Scientist: The target is a DUF5666 domain-containing protein from an unclassified Brevundimonas: MTLRFGPAAFAFGAVAVVATAAAAHHGWSSYDAERTMRPTAQVIESSWGSPHGAIVIAIDGQRWDVVLAPVTRMQTRGLAQADIAVGRTVTVEGYPRRDGTREIRAERIIAGDKTVELR

The starting nanobody, numbered sequentially along its chain, is: QVQLVESGGGVVQPGRSLRLSCAASGSISSIFYMGWYRQAPGKQRELVASILVSDGSTNYADSVKGRFTISRDNSKNTMYLQMNSLKPEDTAVYYCYALALRAYSPQYQSADIYWGQGTQVTVSS

Predicted structure:
């Protein structure tokens, strides 16, 4: 199973048409900031690359995508790639998608004794 | 594919012990992490204990520390949960859980999740 950020149909949706895709690049408005989530869970997928880092965490048998930050921002703020390796337990604080997709945009991540601000 | 089969659940009085087993079969060579979750009626599923295959390091929920012990027999591909000093609040369905490594590269890693069917533990007088 490959890592997904939920865009297969969407990106394909080319709906790229979609000026809305550009609006999604501004990011935070598609997430519900009034519903803060703070799960502690195991990393089951981990991507360290452009345009941003990402993980998938397992919450009660459900896969949740987590959007992190650009690698340079994360590195500057003290997050190492190993901190989010598969098998590591992390706490993510962030907001779910308004549309009900199992995806969190993270404001911060807690890995070991580090708290790294991502916004 | 990996199959996980739990056994050892039952009905016991408070203060007694049970030992749960989880036998793994199938494509088990890529399993790197195993554990136990439990779900009581009306509650969310919660991690109870876990064990890392590579070095045997363990982790426990605070509510079970000192009472429960997770262990693994590598030669039989079987994980155990010894549950001592059982309390009514330990009543739940207990699920075996495993992570199997699927992909690993410098920029990308992924694992598959496997669950057992669950075994009921009931602690009541």
């Amino acid at each position: 199973m490959t890592l997904r950020f939920g865009p297969a149909a969407f990106a394909f949706g080319a709906v790229a048409v979609v000026a809305t895709a550009a609006a999604a690049h501004h990011g935070w408005s598609s997430y519900d900031a009034e519903r803060t989530m703070r799960p502690t869970a195991q990393v089951i997928e981990s991507s360290w690359g452009s345009p941003h880092g990402a993980i998938v965490i397992a919450i009660d048998g459900q896969r949740w995508d987590v959007v992190l930050a650009p690698v340079t921002r994360m590195q500057t703020r003290g997050l190492a790639q190993a901190d989010i390796a598969v098998g590591r337990t992390v706490t993510v604080e962030g907001y779910p998608r308004r549309d009900g997709t199992r995806e969190i945009r993270a404001e911060r991540i807690i890995a070991g004794d580090k708290t790294v601000e991502l916004r | 594919q990996v199959q996980l089969v739990e056994s050892g659940g039952g009905v016991v009085q408070p203060g007694r012990s049970l030992r749960l087993s989880c036998a793994a079969s199938g494509s088990i060579s890529s399993i790197f992490y195993m554990g136990w979750y439990r779900q009581a009626p009306g509650k969310q599923r919660e991690l109870v204990a876990s064990i890392l295959v590579s070095d045997g390091s363990t982790n426990y929920a605070d509510s079970v520390k000192g009472r429960f012990t997770i262990s693994r027999d590598n030669s039989k591909n079987t994980m155990y949960l010894q549950m001592n000093s059982l309390k009514p609040e330990d009543t739940a369905v207990y699920y075996c859980y495993a992570l199997a490594l699927r992909a690993y590269s410098p920029q990308y890693q992924s694992a598959d999740i496997y669950w057992g069917q669950g075994t009921q533990v009931t602690v009541s007088s």

Colleague: Every structure and outcome here is a computed prediction; nothing is measured.

Scientist: Would Leu99Ile, in CDR3, be a gain or a loss for binding?

Colleague: A large predicted loss. Leu99 rests against the target's Gln42 and Ile44, and with isoleucine the binder cannot be placed reliably. Branching closer to the backbone may fit poorly here.

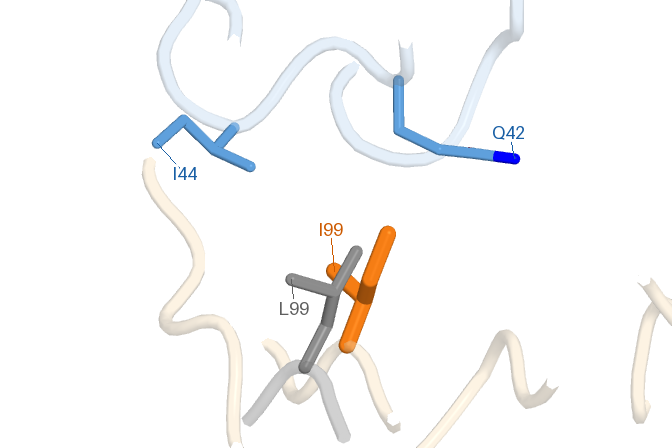
Leu99Ile beside Gln42 and Ile44, with the old side chain gray, the new one orange and target residues blue. These views use one predicted model apiece and draw its polar contacts as dashes; the text goes by what most predictions agree on, which may be fewer bonds.

Scientist: I need a binder at least as good as the incumbent, our best so far. Does Phe32Val in CDR1 with Tyr108Arg in CDR3 clear that bar?

Colleague: Yes, it roughly matches in prediction, so the starting design stays. Phe32 lies against target Val86 and Gly87, whereas valine only grazes Val86. Tyr108 hydrogen-bonds to target Glu45 and contacts Ser47, whereas arginine just brushes Ser46. The binder shifts and brings its Leu52 onto target Gly87, which may compensate.

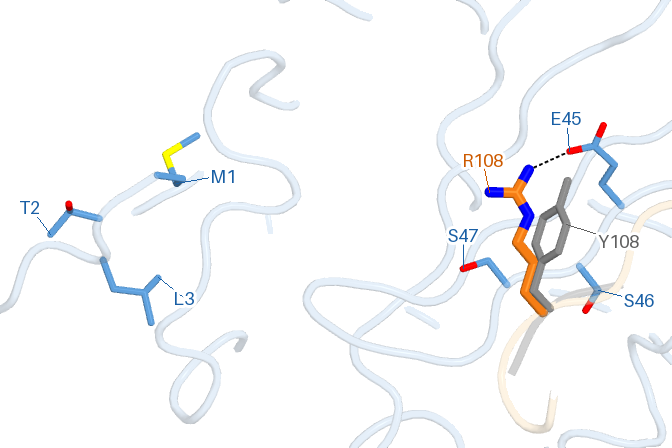
Tyr108Arg near target Glu45, Ser46 and Ser47.

Scientist: How would binding shift with Phe32Tyr and, in CDR3, Gln107Pro?

Colleague: It is expected to weaken sharply, and no dependable complex emerges. Gln107 pairs backbone to backbone with target Trp48. Proline lacks an amide hydrogen and restricts the backbone, so it could disrupt that pairing, though the added hydroxyl near target Val86 and Gly87 may also matter.

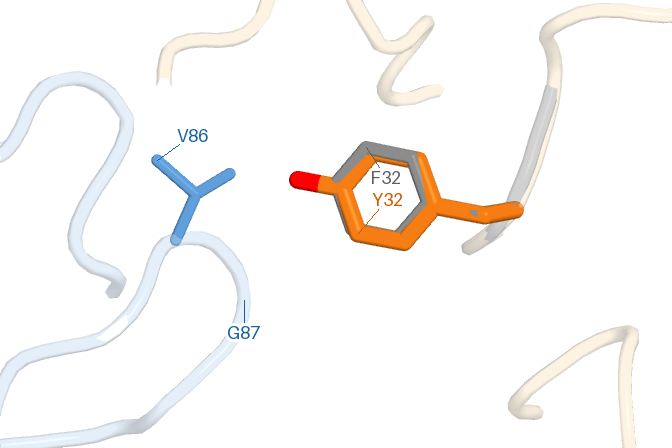
Phe32Tyr laid onto the earlier pose, beside target Val86 and Gly87.

Scientist: In which direction does Gln109Tyr, in CDR3, move affinity?

Colleague: Steeply downward, by prediction. Gln109 pairs with the backbone of target Ser46, sits against Ala85 and Val86, and hydrogen-bonds to Val86's backbone. The tyrosine design finds no convincing placement; its rigid ring probably cannot replace that slim amide.

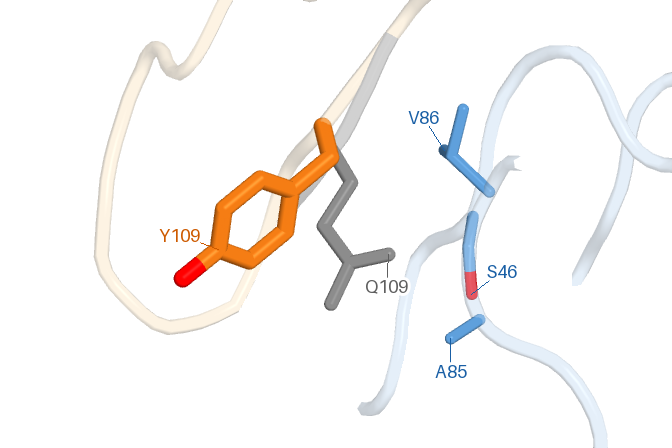
Gln109Tyr with target Ser46, Ala85 and Val86.

Scientist: Do Tyr97Asn and Ile113Tyr, at opposite ends of CDR3, enhance affinity?

Colleague: No, predicted affinity is comparable, and neither is kept. Tyr97 hydrogen-bonds to target Gln42, which the shorter asparagine hardly reaches. Tyr113 keeps isoleucine's contact with target Ile44, adding Ala58 and a hydrogen bond to Gly61's backbone. The shifted binder gains a salt bridge from its Arg102 to target Glu45, but its Leu99 leaves target Ile44 and its Trp115 leaves target Gly61. These changes may cancel.

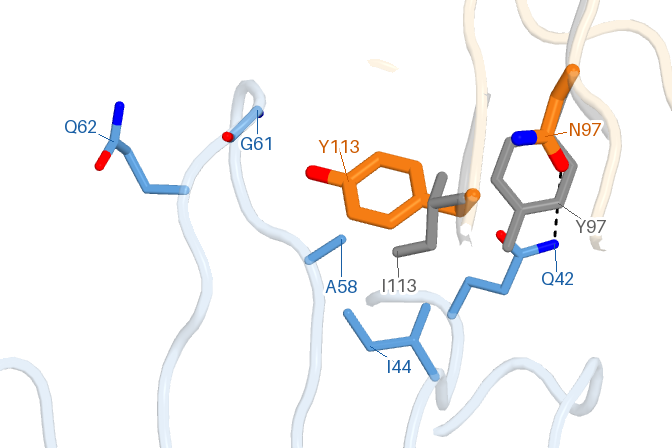
Ile113Tyr and Tyr97Asn near target Gln42, Ile44, Ala58 and Gly61, with the old binder laid onto the new pose.

Scientist: What is the net effect of Ser110Ala, in CDR3?

Colleague: A net gain in predicted binding, making this the incumbent. Both residues lie against target Glu45, but the binder moves: its Arg102 forms a salt bridge with that glutamate, while its Leu99 and Trp115 leave target Ile44 and Gly61, respectively. Dropping the hydroxyl may help the loop settle. The previous design makes the same trade without improving, so the bridge alone does not explain the gain.

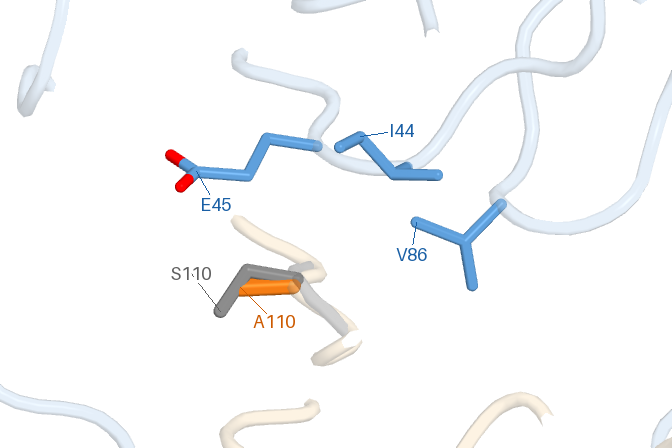
Ser110Ala near target Ile44, Glu45 and Val86, with the old binder laid onto the new pose.

Scientist: Would Tyr33Leu in CDR1, with Ala103Gly, Pro106Ser and Ile113Ser in CDR3, be a gain or a loss?

Colleague: A large computed loss. Leu33 touches target Gln42 and Gly87 but cannot keep tyrosine's hydrogen bond to Gln42, and binder Tyr97 loses its own. Ser113 gives up target Ile44, Gly103 loses a faint contact with target Gly13, and Ser106 retains the backbone bond to target Gln81. New contacts from binder Gln44 and Ser50 apparently cannot compensate, though no single substitution can be blamed.

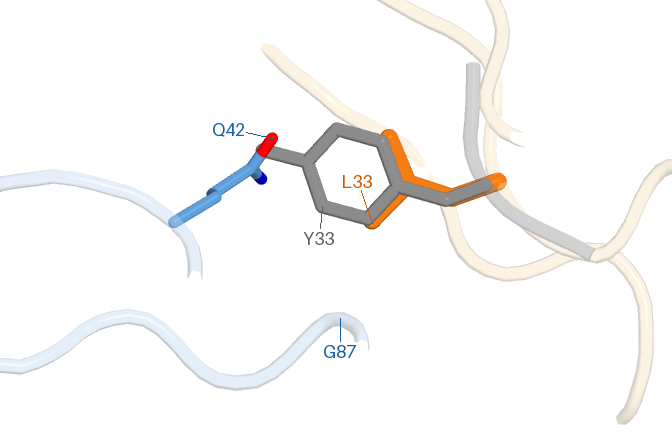
Tyr33Leu beside target Gln42 and Gly87, with the old binder laid onto the new pose.

Scientist: Does Ala111Val, in CDR3, at least match the incumbent?

Colleague: No, it is predicted to fall far short. Valine keeps alanine's backbone pairing with target Ile44 and adds packing against Ile44 and Val86. However, the binder shifts and its Tyr33 loses the hydrogen bond to target Gln42. The extra bulk may push the partners out of alignment.

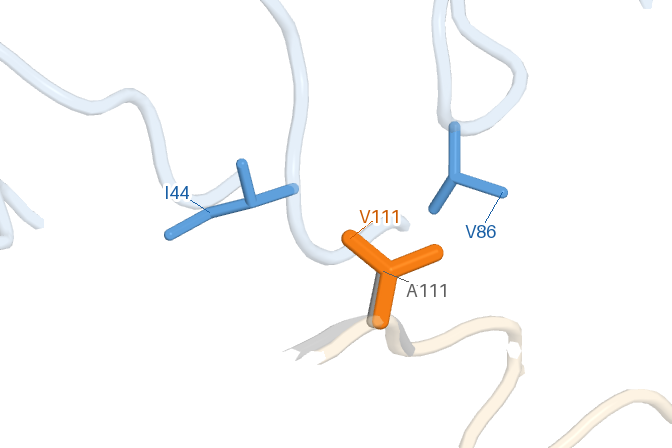
Ala111Val beside target Ile44 and Val86.

Scientist: How would binding shift with Leu52His, in CDR2, plus Leu99Ile?

Colleague: It is expected to weaken greatly. Leu52 has no stable contact, and histidine merely skims target Gly87. Residue 99 trades target Gln42 for Ile44, while binder Phe32 regains target Gly87. These contacts hardly explain the loss, but Leu99Ile also fares badly alone.

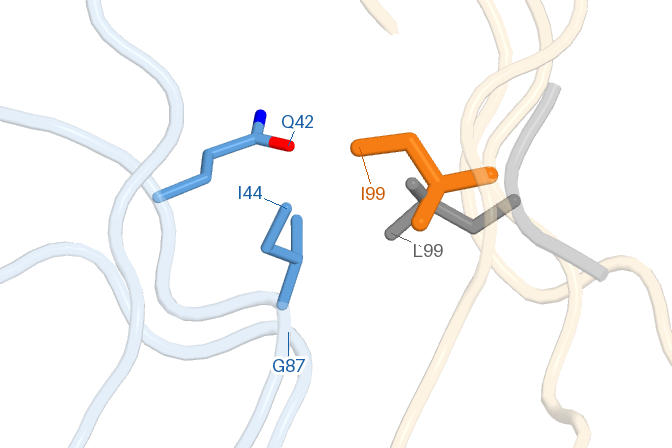
Leu99Ile with target Gln42, Ile44 and Gly87.

Scientist: Which way does affinity go with Ser54Thr in CDR2 and Ser105Asp, Tyr108Trp and Ile113Asn in CDR3?

Colleague: Far downward in the prediction, with no trustworthy docking. Neither serine holds the target steadily, whereas Tyr108 engages target Glu45 and Ser47, and Ile113 covers target Ile44. Replacing those two is the likelier cause, though neither is isolated.

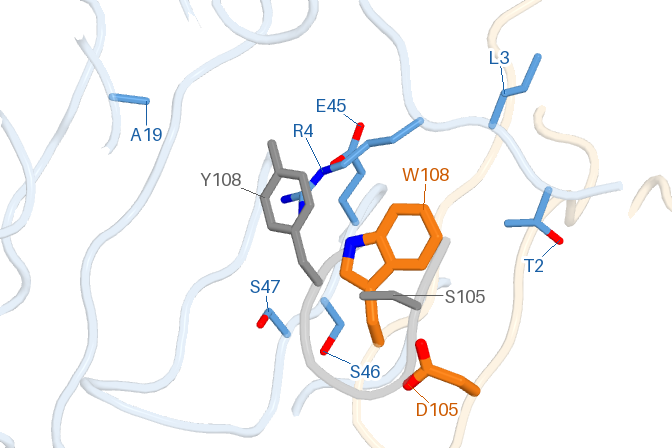
Tyr108Trp and Ser105Asp with target residues including Glu45, Ser46 and Ser47.

Scientist: Does Gln107Gly enhance affinity over the incumbent?

Colleague: No, modelled affinity is comparable, and the incumbent stays. Glycine preserves the backbone pairing with target Trp48, although binder Pro106 loses its bond to target Gln81 as the pose adjusts. The glutamine side chain seems dispensable.

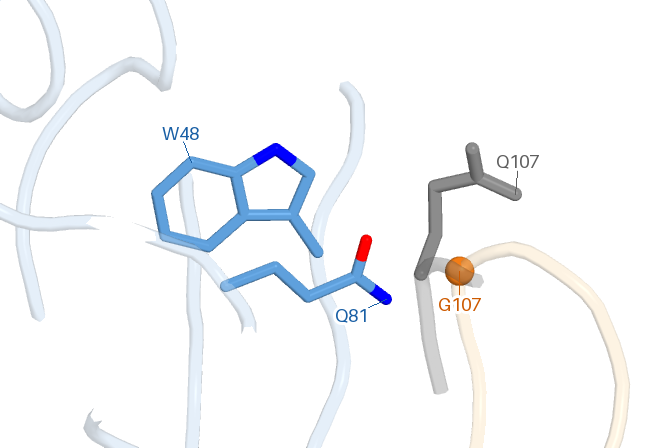
Gln107Gly near target Trp48 and Gln81, with the old binder laid onto the new pose.

Scientist: What is the net effect of Phe32Trp with Tyr108Phe?

Colleague: A net gain in computed binding, and both carry forward. Trp32 touches target Val86 more lightly than phenylalanine does. Phe108 stays on target Ser47 but lacks the hydroxyl that bonds to Glu45. Binder Tyr33 moves from target Gln42 to Gly87, while framework residues Tyr37 and Gln39 gain hydrogen bonds to the target's Gln42 backbone and Asp60, respectively. That repositioning may supply the benefit.

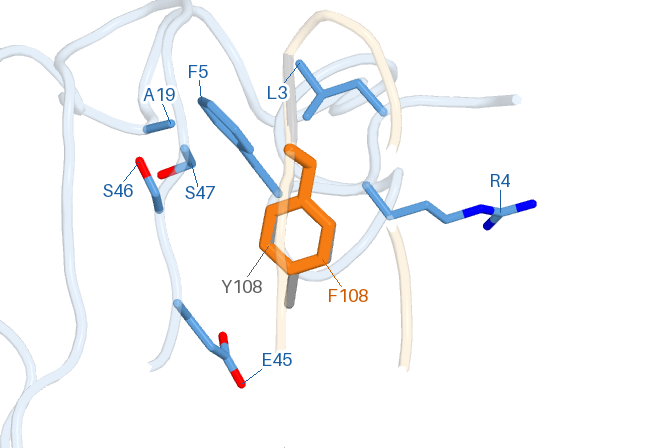
Tyr108Phe near target Glu45, Ser46 and Ser47.

Scientist: Would Trp32Leu with Ala111Phe be a gain or a loss?

Colleague: A large predicted loss. Leu32 loses the light touch on target Val86. Phe111 keeps the backbone pairing and presses on target Ile44 and Val86, but binder Phe108 and Gln109 come away from target Ser47 and Ala85, respectively. As with valine, crowding at 111 is plausible, though Leu32 may contribute.

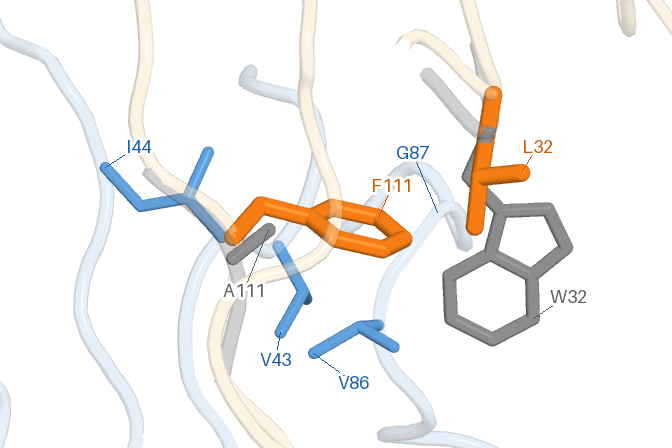
Ala111Phe and Trp32Leu with target Val43, Ile44, Val86 and Gly87.

Scientist: Is a design with Tyr33Ser, Tyr97Leu, Gln107Gly and Phe108Tyr at least as good as the incumbent?

Colleague: Yes, it is predicted to surpass it, and takes its place. Ser33 keeps the contact with target Gly87 and adds hydrogen bonds to that residue's backbone and to Gln42. Leu97 surrenders tyrosine's bond to target Gln42, Gly107 still pairs with target Trp48, and Tyr108 regains target Glu45.

In the shifted binder, Trp32 bonds to target Val86's backbone, and Tyr37 and the Met34 backbone bond to target Gln42, while binder Arg45, Asn59 and Leu99 lose interactions. A smaller residue 33 may let CDR1 approach more closely, but the credit belongs to the combination.

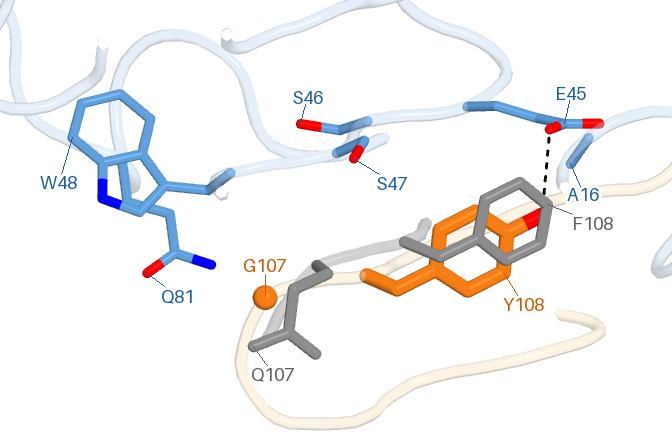
Phe108Tyr and Gln107Gly near target Glu45, Ser47 and Trp48, with the old binder laid onto the new pose.

Scientist: How would binding shift if this incumbent took on Gln109Tyr?

Colleague: It is expected to weaken greatly. Tyrosine retains the pairing with target Ser46 and contact with Val86, but loses Ala85 and the hydrogen bond to Val86's backbone. Binder Leu99 regains target Gln42, while binder Arg102 loses its salt bridge. Again, glutamine's amide appears to suit this spot.

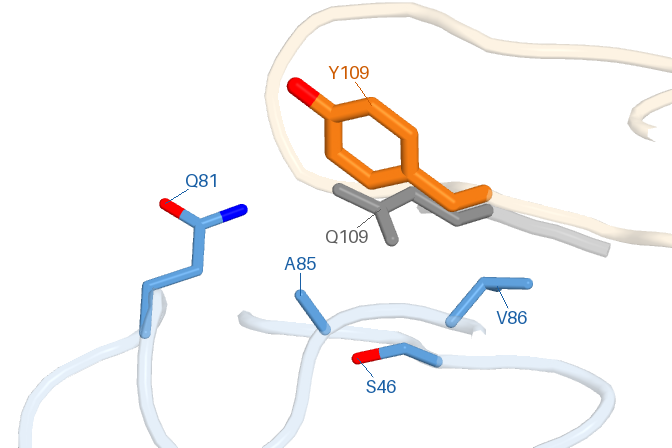
Gln109Tyr with target Ser46, Gln81, Ala85 and Val86.

Scientist: Which design is best overall?

Colleague: The one carrying Phe32Trp, Tyr33Ser, Tyr97Leu, Gln107Gly and Ser110Ala, predicted to be far better than the start: QVQLVESGGGVVQPGRSLRLSCAASGSISSIWSMGWYRQAPGKQRELVASILVSDGSTNYADSVKGRFTISRDNSKNTMYLQMNSLKPEDTAVYYCLALALRAYSPGYQAADIYWGQGTQVTVSS

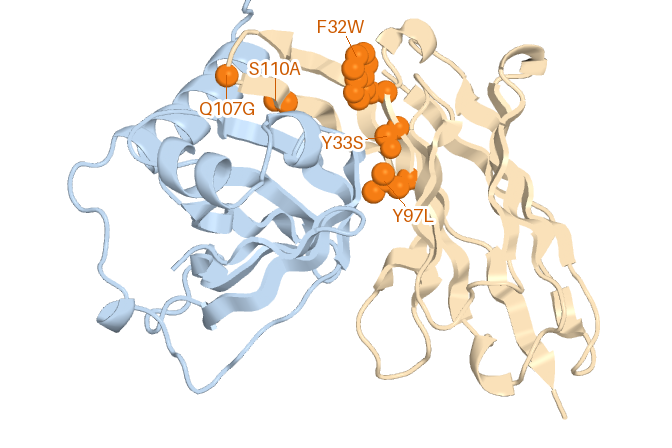
The final complex, with the target pale blue, the binder pale orange and side chains that differ from the start as orange spheres.

Scientist: What does this target want from a binder?

Colleague: The predictions favor a CDR3 whose backbone at 107, 109 and 111 pairs with the target strand at Trp48, Ser46 and Ile44. Along that binder stretch, glycine suffices at 107, tyrosine or phenylalanine suits 108, glutamine suits 109, and alanine suits 110 and 111. Binder Arg102 complements target Glu45, and isoleucine or tyrosine at 113 covers target Ile44.

They also favor binder Trp32 and Ser33, in combination with the other substitutions, bonding to the target's Val86 and Gly87 backbones, with binder Ser33, Met34 and Tyr37 engaging target Gln42.

They disfavor isoleucine at 99, tyrosine at 109 and extra bulk at 111, even when that bulk adds contacts. Proline at 107 and small polar residues at 113 also look risky, although they appear only alongside other substitutions.